# Binding a mixed hydrophobic and acidic surface on acyl carrier protein

A surface that interleaves hydrophobic side chains with carboxylates poses a chemical dilemma: covering the nonpolar groups is favorable, but stripping water from the neighboring charges is costly. Our target, an acyl carrier protein from Bacteroidota, presents such a site, and we compare variants of an 88-residue helical minibinder against it. Every structure and every effect on binding described here is computed, not measured.

Target sequence: MYRKLMQPLAMTDHTTLSAVTAEPKLQDRVIDIISWRLNVPVANIHPYSRLQDDLHLDAIDLMLLIAELESRFNVYLSAEEYESIETVQDASRYLQRYAA

Starting binder: SREELERERERLLDFLEEAARKQAERDGPRGEQFLEIAEEARRRGSRLRVDREELRRRYSALPPHDLEAFIVFLEKIEEVAREALRAQ

Structure prediction before any mutation:
Amino acid sequence: MYRKLMQPLAMTDHTTLSAVTAEPKLQDRVIDIISWRLNVPVANIHPYSRLQDDLHLDAIDLMLLIAELESRFNVYLSAEEYESIETVQDASRYLQRYAA
Amino acid sequence: SREELERERERLLDFLEEAARKQAERDGPRGEQFLEIAEEARRRGSRLRVDREELRRRYSALPPHDLEAFIVFLEKIEEVAREALRAQ
Repeated sequence: MYRKLMQPLAMTDHTTLSAVTAEPKLQDRVIDIISWRLNVPVANIHPYSRLQDDLHLDAIDLMLLIAELESRFNVYLSAEEYESIETVQDASRYLQRYAA
Repeated sequence: SREELERERERLLDFLEEAARKQAERDGPRGEQFLEIAEEARRRGSRLRVDREELRRRYSALPPHDLEAFIVFLEKIEEVAREALRAQ
């Protein structure tokens, strides 16, 4: 069954990521998932935390985390969006944008 | 468009191969198995078909969480390839 999988590939001009602010509940859900997956206290995970540099994910760990977030929020992220995600907030913003 | 979907498929394959290469640098033989999976996916191209049970059987020595991430990502590539064929 078709999910939202292809809609970002329709080349919409909704690329102003800085203008999109994740709802606090969605960002908290993302942080909870990261906390559980990495065994890191929620208090040590901030929106500005860099997933690789601050939370010490290697490339496969990052890929797996983003794929899990896609699955949990039932959204599709393009390769460009995968490459653009550096922080927890980056992930939250993309998920908020497409989870509606 | 088909062209956009084909470019996306190639970028996803590039991303998967890079992740596999970085894993091979860390884990040697196990990492090389991930690279083998990624290279086969590129060889299959638009004919890529993901059989998750076959992959689980064939690569049962790999860390299960990492293999599942690869399977999910391969299914993402398969879906993009399928949609590209439908674009015309």

The starting binder meets the target through its helices 1 and 4. Each variant is made from, and compared with, the current lead, meaning the best design so far.

## Binder helix 4 near target Leu64 and Trp36

We begin with A69G. Binder Ala69, in helix 4, rests its methyl group against target Leu64. With A69G, the prediction suggests, the binder may well bind the target far more avidly, and this variant becomes the current lead.

Gly69 only grazes target Leu64 and Ala67, but contacts change elsewhere. In binder helix 2, Arg30 gains salt bridges to target Asp58 and Asp61, and Phe34 meets target Ile60. Binder Arg26 gives up its bridge to Asp58, and binder Phe70 leaves Ile60. Glycine usually costs helix stability, so removing the methyl probably pays by allowing a fit that engages helix 2.

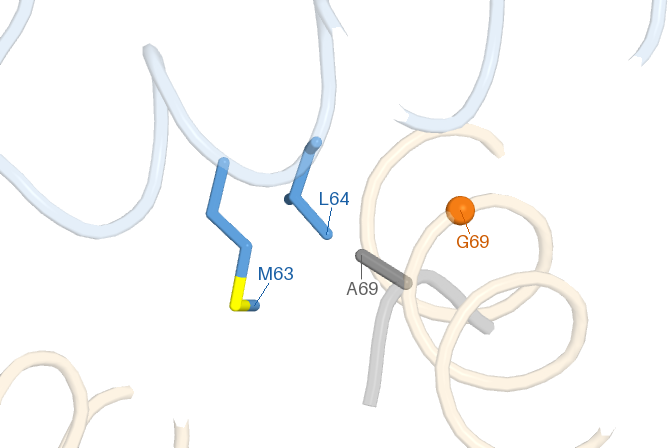
A69G beside target Met63 and Leu64, with the old side chain in gray, the new one in orange and target residues in blue. In every panel, a dashed line is a polar contact in that particular model; the text goes by what most predictions agree on, which may be fewer bonds.

G69K puts a long, cationic side chain where the glycine skims target Leu64 and Ala67. The predicted effect of G69K is that binding gets much weaker, so Gly69 stays. The variant has no reliable modelled placement. Since glycine outranks both alanine and lysine, we can infer that space here is tight.

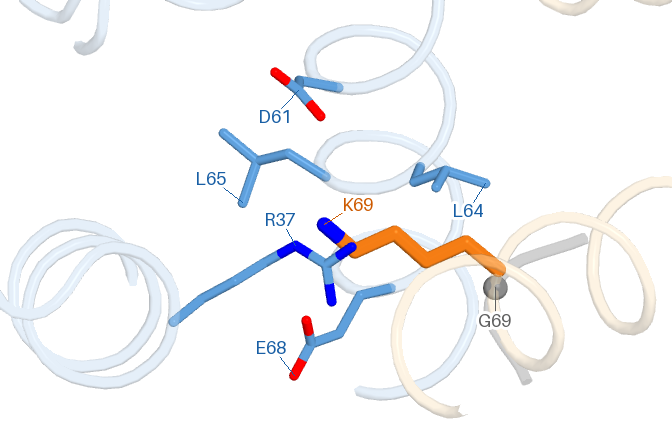
G69K laid onto the earlier design's pose, with target Arg37, Asp61, Leu64, Leu65 and Glu68.

H65P replaces a helix 4 histidine that lies against target Trp36. Computed binding strength for the H65P variant seems about level with the current lead, and the substitution is not kept. Pro65 makes only glancing contact with target Arg37, which suggests that the contact with Trp36 contributes little.

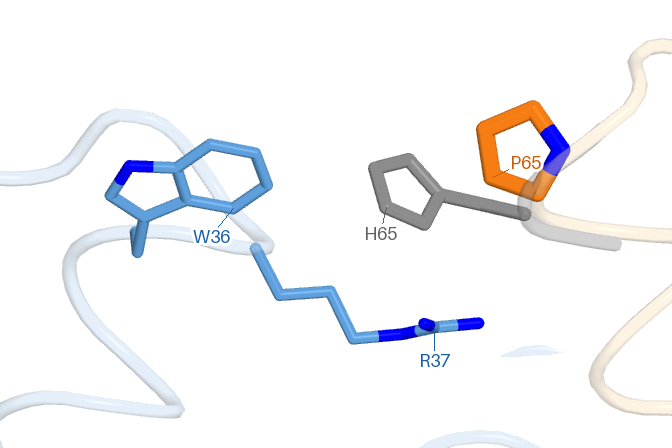
H65P with target Trp36 and Arg37.

## Binder helices 1 and 4 across the target face

K76H changes a helix 4 lysine that lies along target Glu70, Tyr76 and Tyr82, forms a salt bridge with Glu70 and hydrogen-bonds to the backbone of target Leu77. Applied to the current lead, K76H is predicted to disfavor binding strongly.

His76 retains only the contact with target Tyr76. Binder Glu8 loses its hold on that tyrosine, and binder Arg30 its bridge to target Asp58. Histidine is shorter than lysine and mostly neutral, so it probably cannot deliver a charge to the same spot.

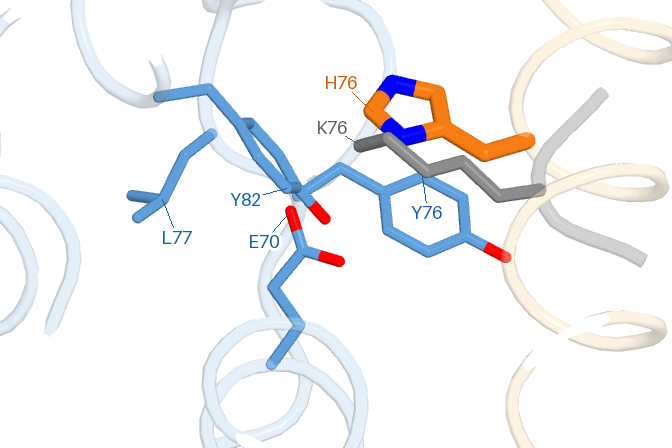
K76H with target Glu70, Tyr76, Leu77 and Tyr82.

In helix 1, K22W replaces a lysine that just brushes target Ala59. According to the prediction, K22W makes the binder much worse at holding the target. Trp22 touches Ala59 just as lightly, while binder Glu79 loses contact with target Leu5. These small changes do not explain so large an effect, although removing a positive charge near an acidic surface may contribute.

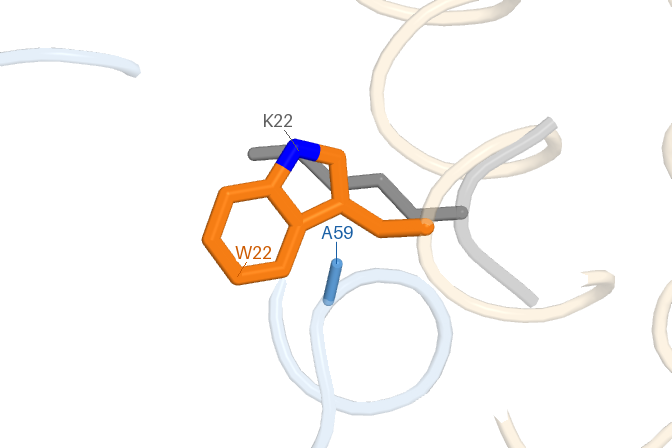
K22W beside target Ala59.

F73V shrinks a helix 4 residue whose ring sits against target Met63 and Tyr82. With F73V, the modelled binder may well bind the target far less avidly.

Val73 reaches Met63 but not Tyr82. Binder Val80 also parts from target Tyr76, and binder Arg30 loses its bridge to target Asp61. A short, branched side chain apparently cannot span the surface that the ring covers.

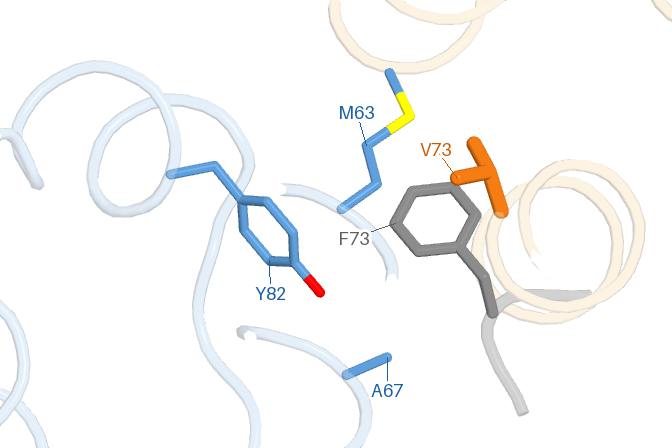
F73V with target Met63, Ala67 and Tyr82.

K76E reverses the charge of the binder lysine that pairs with target Glu70 and bonds to the Leu77 backbone. The expected effect of K76E is that binding gets much weaker. No trustworthy pose emerges, but the chemistry suggests a reason: glutamate would repel Glu70 and cannot donate a hydrogen bond to a backbone carbonyl.

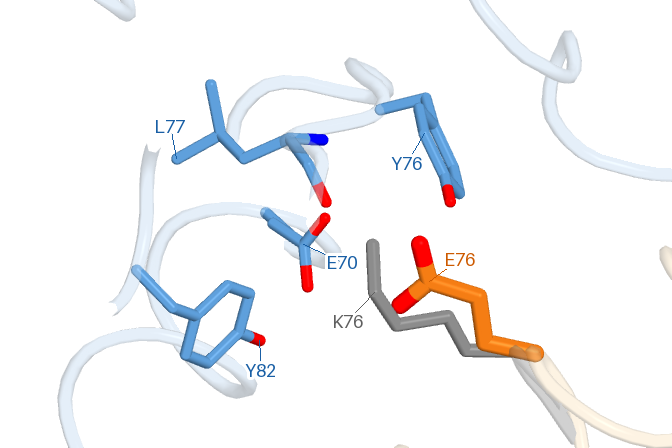
K76E laid onto the earlier design's pose, with target Glu70, Tyr76, Leu77 and Tyr82.

E8R reverses a charge in helix 1. Binder Glu8 touches target Met6, Tyr76 and Ser78, and hydrogen-bonds to Tyr76 and the backbone of target Ala79. Predicted binding strength for the E8R variant seems far lower than for the current lead, which still carries only A69G.

This variant cannot be placed with confidence either. Arginine cannot accept hydrogen bonds as a carboxylate does, and that local requirement probably outweighs any general attraction to an acidic target.

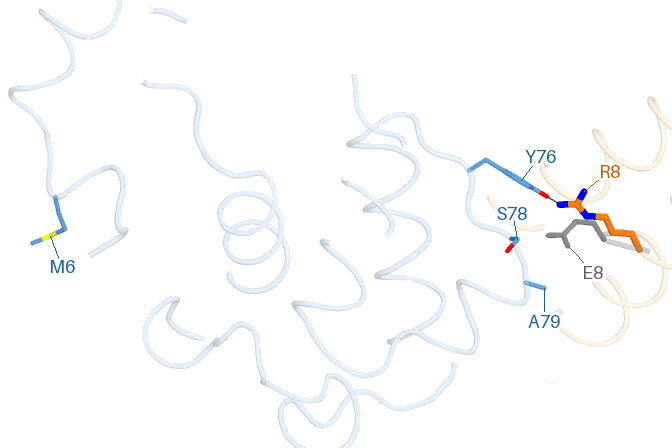
E8R with target Met6, Tyr76, Ser78 and Ala79.

## The flanks and center of the site

E79R reverses a charge in helix 4, where binder Glu79 leans on target Leu5. Applied to the current lead, E79R favors binding in the prediction, and the current lead becomes A69G+E79R.

Arg79 lies against target Met6, while binder Arg30 loses its bridge to target Asp61. The contacts offer no clear reason for the gain. One possibility is better overall charge complementarity, obtained at a position where the glutamate has no hydrogen bonds to the target to lose.

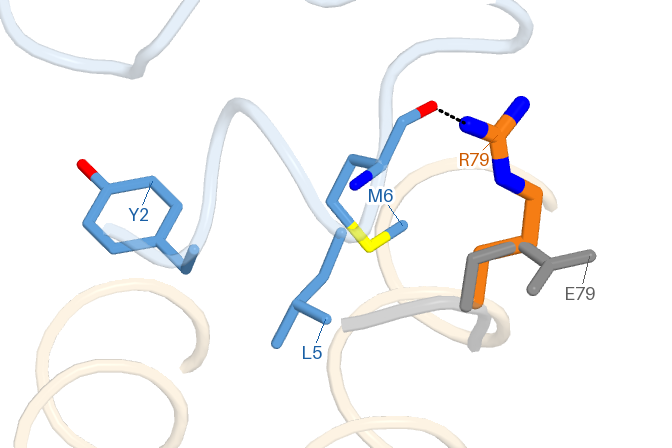
E79R with target Tyr2, Leu5 and Met6.

F34L exchanges the helix 2 ring that covers target Ile60 for a smaller aliphatic group. According to the prediction, F34L makes the binder hardly better or worse at holding the target, and Phe34 stays. Leu34 only skims Ile60, but binder Asp66 now contacts that residue, perhaps offsetting the loss.

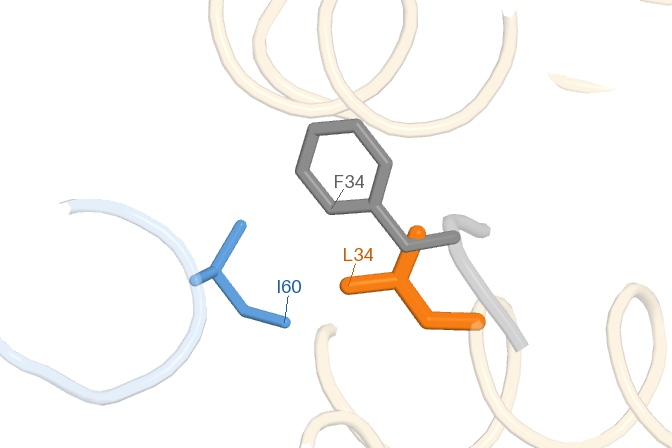
F34L beside target Ile60.

F73A cuts the binder ring that spans target Met63 and Tyr82 back to a methyl group. With F73A, the binder may well bind the target much less avidly, by the computed comparison.

Ala73 scarcely reaches Met63, and the binder shifts on the target. Binder Leu16 leaves Met63, binder Phe34 leaves target Ile60, and binder Asp66 moves away from the like charge of target Asp61. Together with the valine result, this suggests that the bulk of Phe73 helps seat the interface.

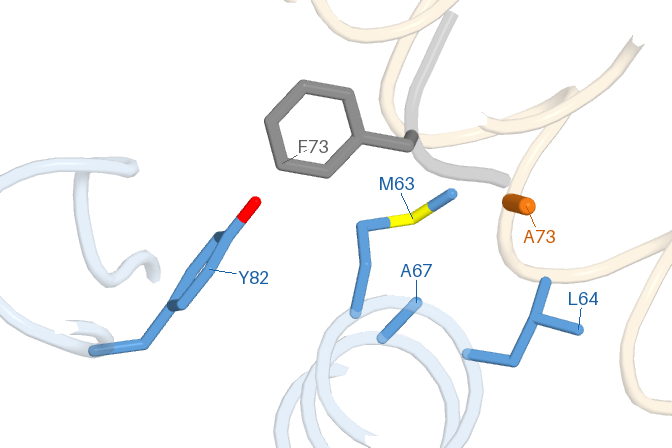
F73A with target Met63, Leu64, Ala67 and Tyr82.

K76E now comes up with Arg79 present, again replacing the lysine that engages target Glu70, Tyr76, Leu77 and Tyr82. The computed effect is that binding gets far weaker, and no dependable pose is found. An arginine one helical turn away apparently cannot compensate for the reversed charge.

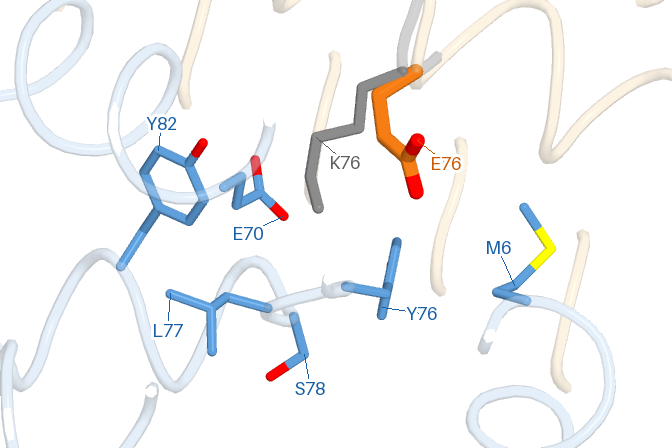
K76E laid onto the earlier design's pose, with target Met6, Glu70, Tyr76, Leu77, Ser78 and Tyr82.

## The patch around target Ile60, Met63 and Leu64

F70M replaces a rigid helix 4 ring, which contacts target Met63, with a flexible thioether chain. Predicted binding strength for the F70M variant seems higher than for the current lead, so we carry A69G+F70M+E79R forward.

Met70 itself touches target Met63 and Leu64 only lightly. However, binder Phe34 extends its contact to Leu64, and binder Arg30 settles against target Ile60 and regains its bridge to target Asp61. As at position 69, less bulk on helix 4 seems to let helix 2 fit more closely.

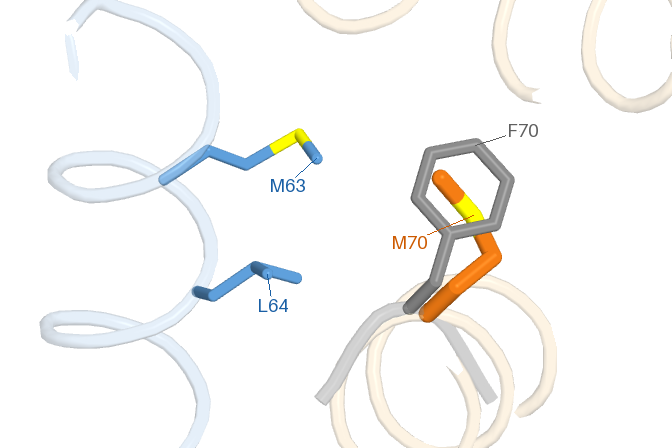
F70M with target Met63 and Leu64.

F34S puts a small polar residue in place of the binder ring that now covers target Ile60, Met63 and Leu64. Applied to the current lead, F34S is expected to disfavor binding.

Ser34 makes no persistent contact with the target. Binder Arg30 comes off Ile60, and binder Asp66 off Leu64. Leucine is tolerated here, though in an earlier lead, so the position probably needs hydrophobic bulk and not necessarily a ring.

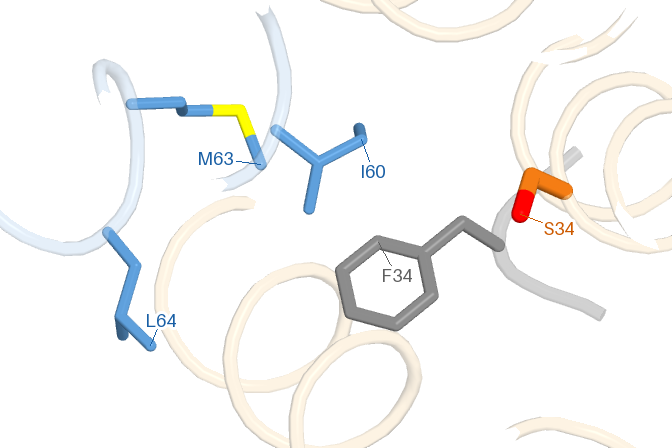
F34S with target Ile60, Met63 and Leu64.

## Target glutamates 80 and 70

R11T replaces the helix 1 arginine that forms a salt bridge with target Glu80. According to the prediction, R11T makes the binder far worse at holding the target. Thr11 contacts target Ala79, but the bridge is gone, and binder Lys22 loses contact with target Ala59. Threonine presumably lacks both the reach and the charge that this position calls for.

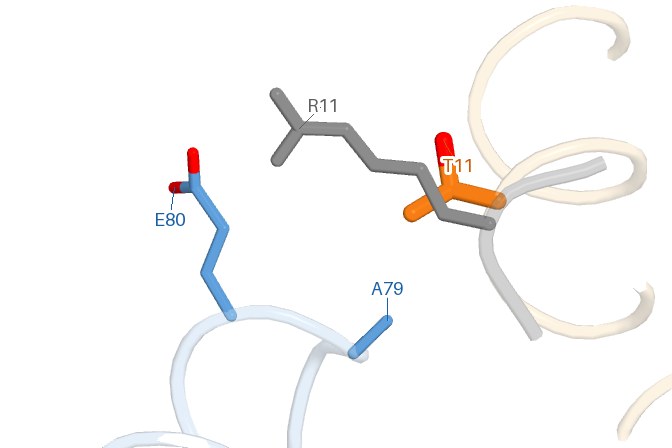
R11T with target Ala79 and Glu80.

K76E is also made in the lead containing Met70, where binder Lys76 still bridges to target Glu70 and bonds to the Leu77 backbone. With K76E, the binder may well bind far less avidly, as modelled. Again there is no credible pose, consistent with a need for positive charge here that substitutions elsewhere do not relieve.

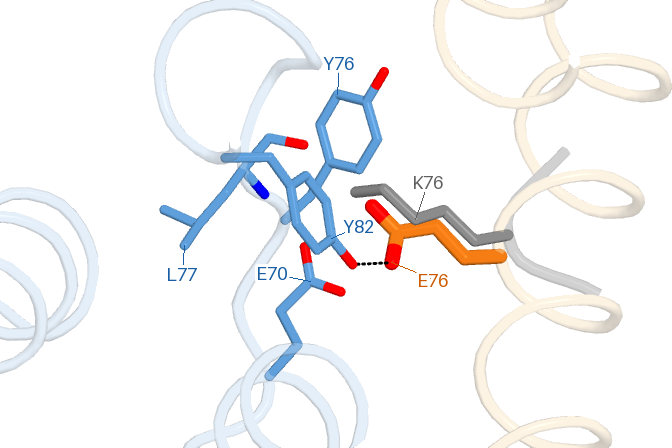
K76E with target Glu70, Tyr76, Leu77 and Tyr82.

## The interface as a whole

The best design of the series is A69G+F70M+E79R. It is predicted to bind far better than the start, and its interface is modelled with confidence.

Final binder: SREELERERERLLDFLEEAARKQAERDGPRGEQFLEIAEEARRRGSRLRVDREELRRRYSALPPHDLEGMIVFLEKIERVAREALRAQ

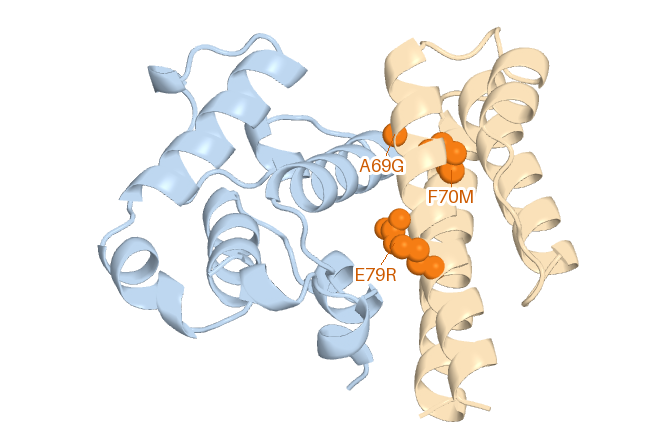
The whole final complex, with the target in pale blue, the binder in pale orange and the side chains that differ from the start as orange spheres.

The predictions favor a binder anchored by a large hydrophobic side chain, Phe73, across target Met63 and Tyr82, and by a long cation, Lys76, reaching target Glu70 and the Leu77 backbone. On helix 1, they favor a hydrogen-bond acceptor, Glu8, for target Tyr76 and the Ala79 backbone, and Arg11 opposite target Glu80. They also prefer lysine to tryptophan at binder position 22 and arginine to glutamate at 79, for less certain reasons.

At the target's Ile60, Met63 and Leu64 patch, the favored binder has glycine at 69, methionine at 70 and a sizeable hydrophobic residue at 34. In that arrangement, binder Arg30 pairs with target Asp58 and Asp61.

The predictions argue against lysine at binder position 69, small side chains at 73, serine at 34, and removing or reversing the charges at 8, 11 and 76. On this acidic surface, they favor matching each charge to its immediate partners over adding positive charge indiscriminately.